Mutating an antibody Fv against a TfoX N-terminal domain-containing protein

The target was a TfoX N-terminal domain-containing protein from Chloroflexota: MIQRTQYRRKAVAKEEASKANRKWRPAPDELVRTFEQALQQLPEATRRKMFGYPCAFAGGHMFTGIHQESMFLRLSDEDRAAFLELDGASRFEPSPGRVMHEYVVVPEAMLGSEEQLDLWFQKAFAYAKSLPPKPPKKRRSKRAR

The starting Fv, with its heavy chain (HC) and light chain (LC) each numbered sequentially: VH: QVQLQESGAEVMKPGASVKISCKATGYTSTDSETEWMKQRPGGGLEYIGEISISNGETYYNEKFKGKATFTADTSSNTAYMQLSSLTSEDSAVYYCARYEGFTRYWGQGTTLTVSS VL: DIELTQSPATLSVTPGDSVSLSCRASQSVEFFLHWYQQKSHEPPRLLIKYIDTLASGIPSRFSGSGSGTDFTLSINSVETEDFGMYFCGQALSPSITFGGGTKLEIK

Every structure here, and every gain, loss or lack of change in binding, was computed rather than measured.

1. LC F31Y/A91D was predicted to weaken binding greatly. In the starting design, LC F31 in CDR-L1 lay against target F92, P94 and M100, and LC A91 in CDR-L3 touched target M50. The mutant could not be placed reliably on the target. Both mutations put polar groups at hydrophobic contacts, where shedding water would probably be costly, but neither was tested alone. The starting design remained the reference.

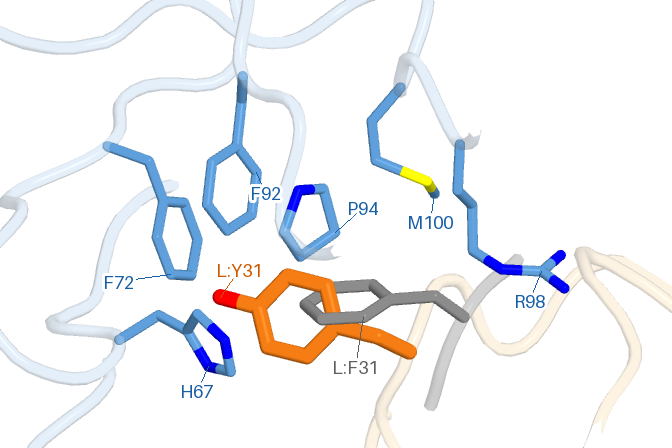
LC F31Y laid onto the earlier pose near target F92, P94 and M100, with the old side chain gray, the new one orange and target residues blue. Only one of the repeated predictions is pictured each time, with dashes for its possible hydrogen bonds; some don't hold up in repeat predictions, and the text doesn't count them.

2. LC F32I was computed to be strongly unfavorable and was dropped. The CDR-L1 phenylalanine had rested on target M50 and M62, and with isoleucine no dependable binding mode emerged. Hydrophobicity alone was apparently insufficient: methionines pack well against aromatic faces, which a shorter, branched side chain cannot offer.

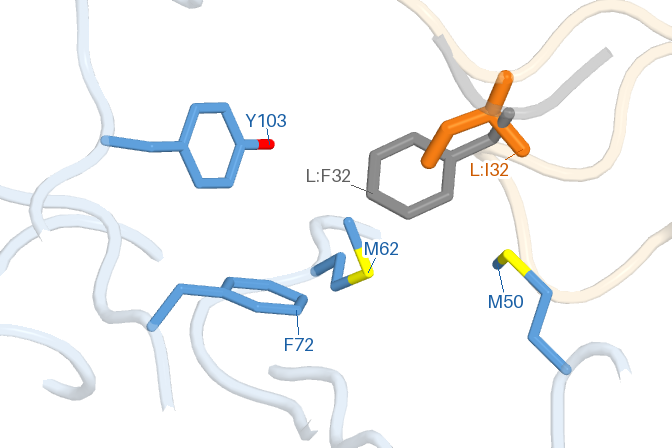
LC F32I with target M50, M62, F72 and Y103.

3. With HC Y99L, predicted affinity fell sharply, so the reference stood. This CDR-H3 tyrosine had contacted target K49, F51 and G52 and hydrogen-bonded to the F51 backbone. The mutant had no trustworthy pose to inspect, but a purely nonpolar side chain may be a poor partner for this stretch of backbone.

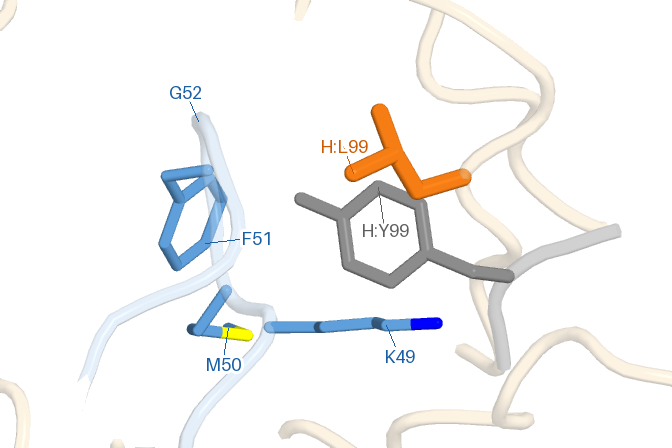
HC Y99L beside target K49, M50, F51 and G52.

4. HC F102G was predicted to bind much more tightly and became the reference. The CDR-H3 phenylalanine had covered target P26, G52 and Y53, whereas glycine only grazed target W24. Meanwhile, target K49 gained a hydrogen bond from the HC D31 backbone and contact with HC E33. HC Y99 lost its hydrogen bond to target F51 and replaced LC Y50 against target W24. Removing the ring, or making the loop more flexible, may have let neighboring residues settle better.

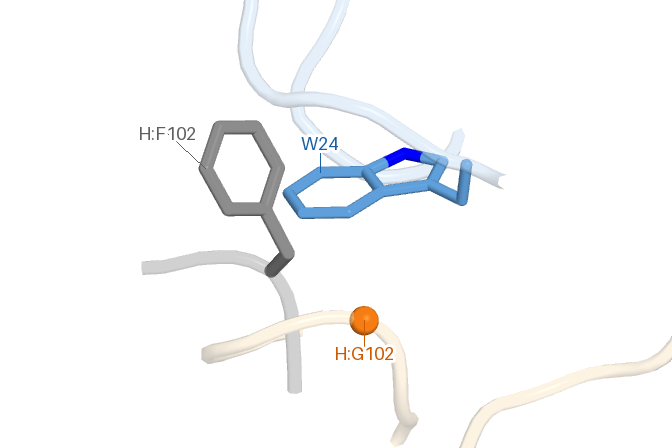
HC F102G near target W24, with the old binder laid onto the new pose.

5. HC Y99E was expected to help, and it was carried forward. Tyrosine had been touching target W24 and F51; glutamate kept only F51, while LC F32 gained target M100 and LC L92 gained target M62. A ring was thus dispensable here. Unlike leucine, glutamate can both pack and accept hydrogen bonds, which might explain their different results, although leucine was tested before HC F102G was present.

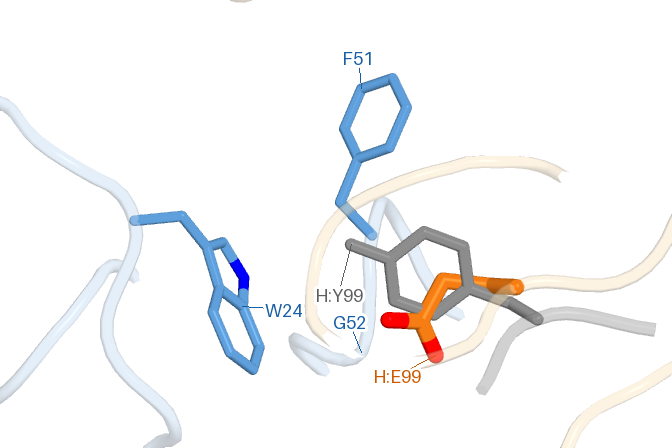
HC Y99E with target W24, F51 and G52.

6. LC H34W was predicted to bind far more weakly and was discarded. Both side chains contacted target F51, but with tryptophan the Fv shifted. LC Y50 reached target Y53 and LC D52 hydrogen-bonded to target S95, while LC F32 lost target M100. The larger ring probably crowded the space around target F51, and the new contacts did not compensate.

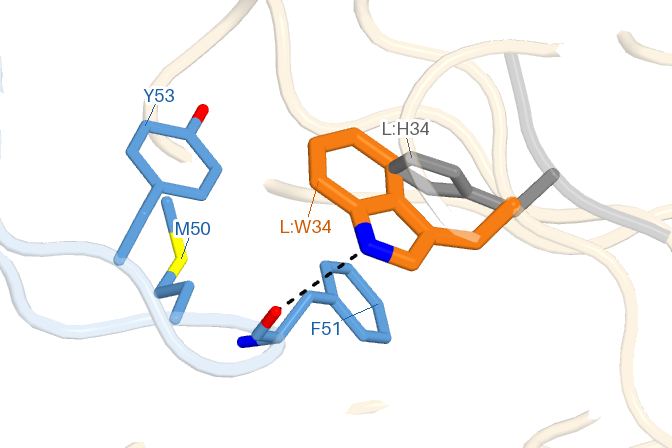
LC H34W next to target M50, F51 and Y53.

7. Predicted affinity rose with LC P94K, which joined the reference. Proline in CDR-L3 had touched target F57 and G60 and made a backbone hydrogen bond to target R48. Lysine preserved these, lay along target R48, hydrogen-bonded to the target R47 backbone and formed a main-chain hydrogen bond with target G60. Nearby contacts rearranged, with HC E33 taking over the packing on target R48 from HC E50. Lysine has the backbone NH that proline lacks, and the added bonds plausibly outweighed placing a positive charge near an arginine.

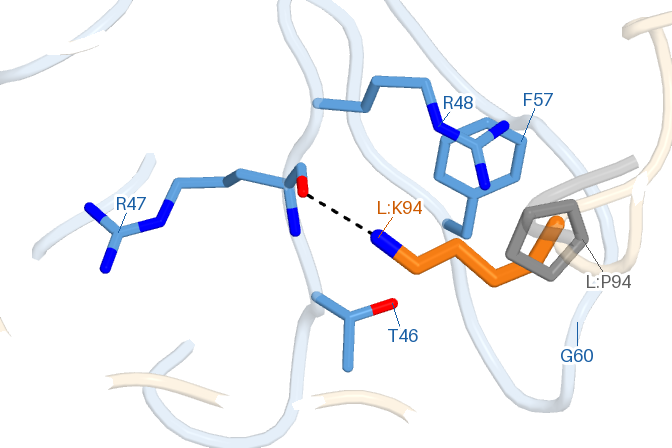
LC P94K among target T46, R47, R48, F57 and G60.

8. LC Y50W/L92D was expected to hurt and was not kept. LC Y50 in CDR-L2 had contacted target M50, F51 and H67 and hydrogen-bonded to the M50 backbone. Tryptophan retained F51 and H67 and reached target Y53, but let go of M50. In CDR-L3, LC L92 had packed against target M62, whereas aspartate only skimmed that area. Either the missing hydrogen bond or the lost hydrophobic packing could have been responsible.

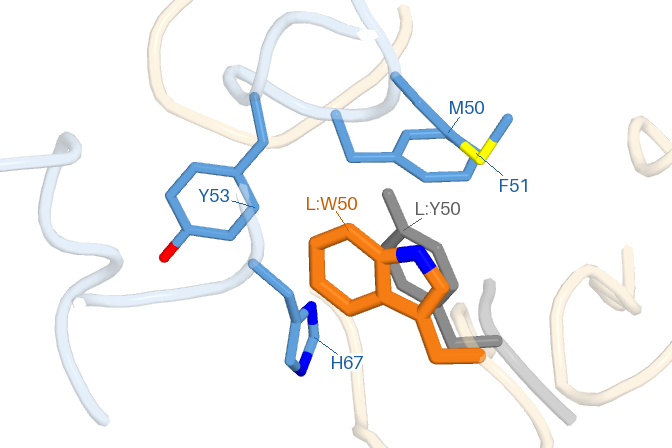
LC Y50W with target M50, F51, Y53 and H67.

9. HC E33R was computed to be unfavorable, leaving the reference unchanged. The CDR-H1 glutamate had leaned on target R48 and hydrogen-bonded to the target K49 backbone. Arginine contacted target R47 instead, and the salt bridge between HC D31 and target K49 disappeared. Reversing the charge likely suited this run of basic residues poorly.

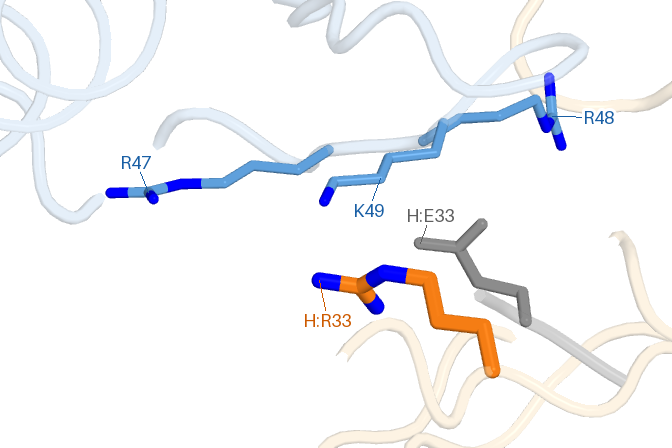
HC E33R beside target R47, R48 and K49.

10. LC T53I left predicted affinity about the same and was not adopted. Threonine in CDR-L2 had made no lasting target contact, while isoleucine reached target R22, K23 and W24. HC D31 also came near the like-charged target E36, but the contacts did not clearly explain why the extra packing brought no benefit.

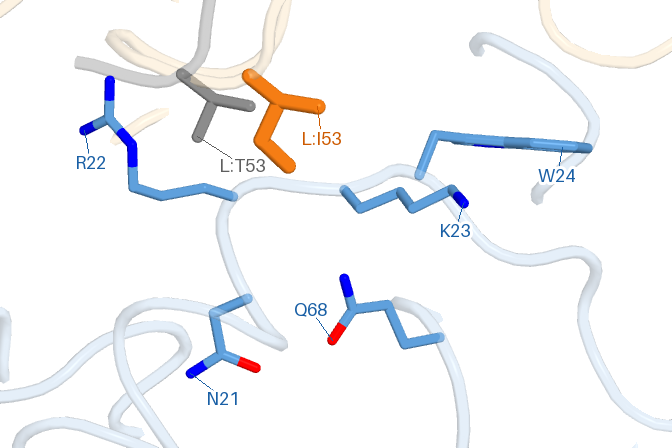
LC T53I near target R22, K23 and W24.

11. HC S52W/LC E30D was predicted to strengthen binding, and both mutations entered the reference. Serine in CDR-H2 had lacked a stable partner, whereas tryptophan lay against target R47 and R48. In CDR-L1, the shorter aspartate lost target M100 but kept target Y103 and hydrogen-bonded to it, despite approaching the acidic target E102. The pose moved, and HC D31 switched its salt bridge from target K49 to R47. An indole against arginines is often favorable, but the paired mutations could not be credited separately.

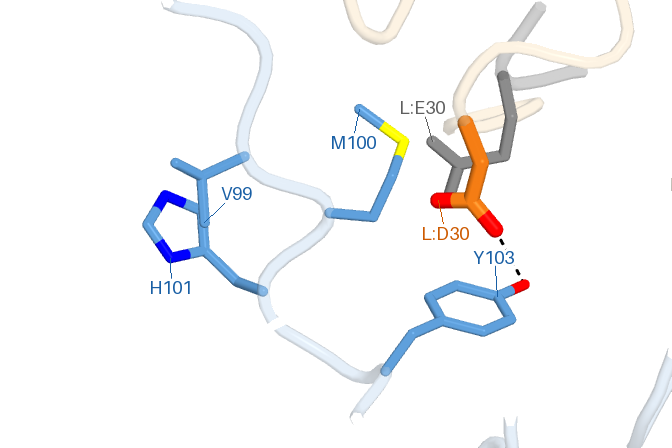
LC E30D with target V99, M100, H101 and Y103.

12. HC Y59L was expected to hurt badly and was rejected. By this stage the CDR-H2 tyrosine only brushed target T46 and G60, and leucine made similarly faint contact with target R48. However, the Fv shifted and HC E57 lost its salt bridge to target R47. The tyrosine may have supported the loop's position, a role its direct contacts would not reveal.

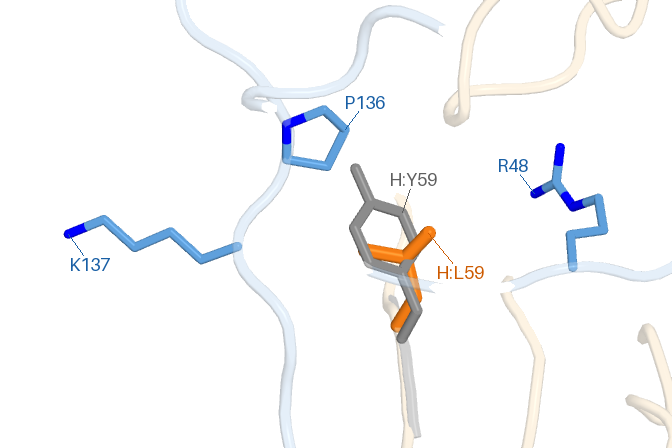
HC Y59L with target R48, P136 and K137, the old binder laid onto the new pose.

13. HC N55E/LC L54M was computed to be roughly neutral, so the reference was retained. In CDR-H2, glutamate turned a marginal contact with target R47 into a salt bridge. In CDR-L2, methionine gave up leucine's contact with target A20. The effects might have cancelled, or each might have been small, since target R47 already had acidic partners.

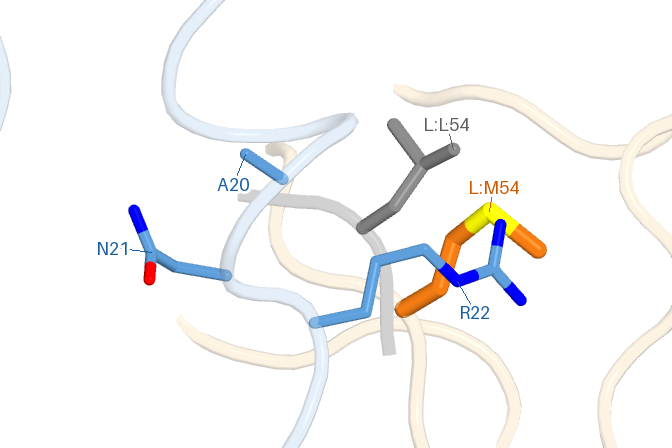
LC L54M near target A20, N21 and R22.

14. With LC I51L, predicted affinity fell, and isoleucine stayed. Both isomers touched target R98 from CDR-L2. The visible difference lay at LC D30, which moved toward target M100 and lost its packing and hydrogen bond with target Y103. The altered branching may have disturbed the neighboring CDR-L1.

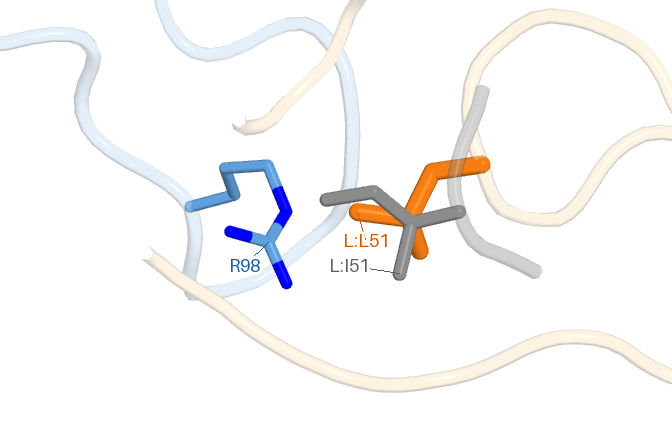
LC I51L beside target R98.

The best design was mutant 11, which carried HC S52W/Y99E/F102G and LC E30D/P94K and was predicted to bind much more tightly than the start: VH: QVQLQESGAEVMKPGASVKISCKATGYTSTDSETEWMKQRPGGGLEYIGEIWISNGETYYNEKFKGKATFTADTSSNTAYMQLSSLTSEDSAVYYCAREEGGTRYWGQGTTLTVSS VL: DIELTQSPATLSVTPGDSVSLSCRASQSVDFFLHWYQQKSHEPPRLLIKYIDTLASGIPSRFSGSGSGTDFTLSINSVETEDFGMYFCGQALSKSITFGGGTKLEIK

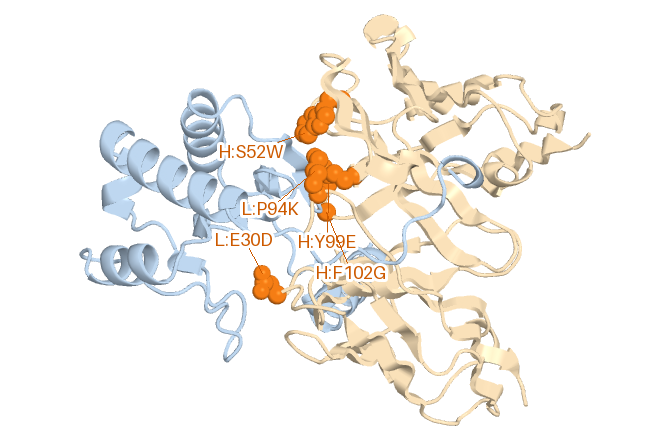
The final complex, with the target pale blue, the binder pale orange and side chains that differ from the start as orange spheres.

Against target R47, R48 and K49, the predictions favored a largely acidic HC surface. In the confidently modelled final complex, HC D31 and E57 formed salt bridges with target R47, HC E35 and E50 did so with target R48, and HC E33 hydrogen-bonded to the target K49 backbone. HC W52 packed against both arginines. A positive charge was accommodated at LC K94, where it came with hydrogen bonds to the target backbone.

Around target M50, F51, M62 and F92, the predictions favored closely fitted aromatic and nonpolar side chains: rings at LC F31, F32 and Y50, the modestly sized LC H34, and aliphatic LC A91 and L92. CDR-H3 did best with glycine at HC 102 and glutamate at HC 99, which in the final model hydrogen-bonded to the target G52 backbone. HC Y59 and LC I51 were worth preserving, perhaps as loop supports.

The predictions argued against arginine at HC 33, tryptophan at LC 34, and trading the rings of LC F32 or HC Y59 for branched aliphatics. Less certainly, because the evidence came from double mutants, they also disfavored aspartates facing target M50 and M62.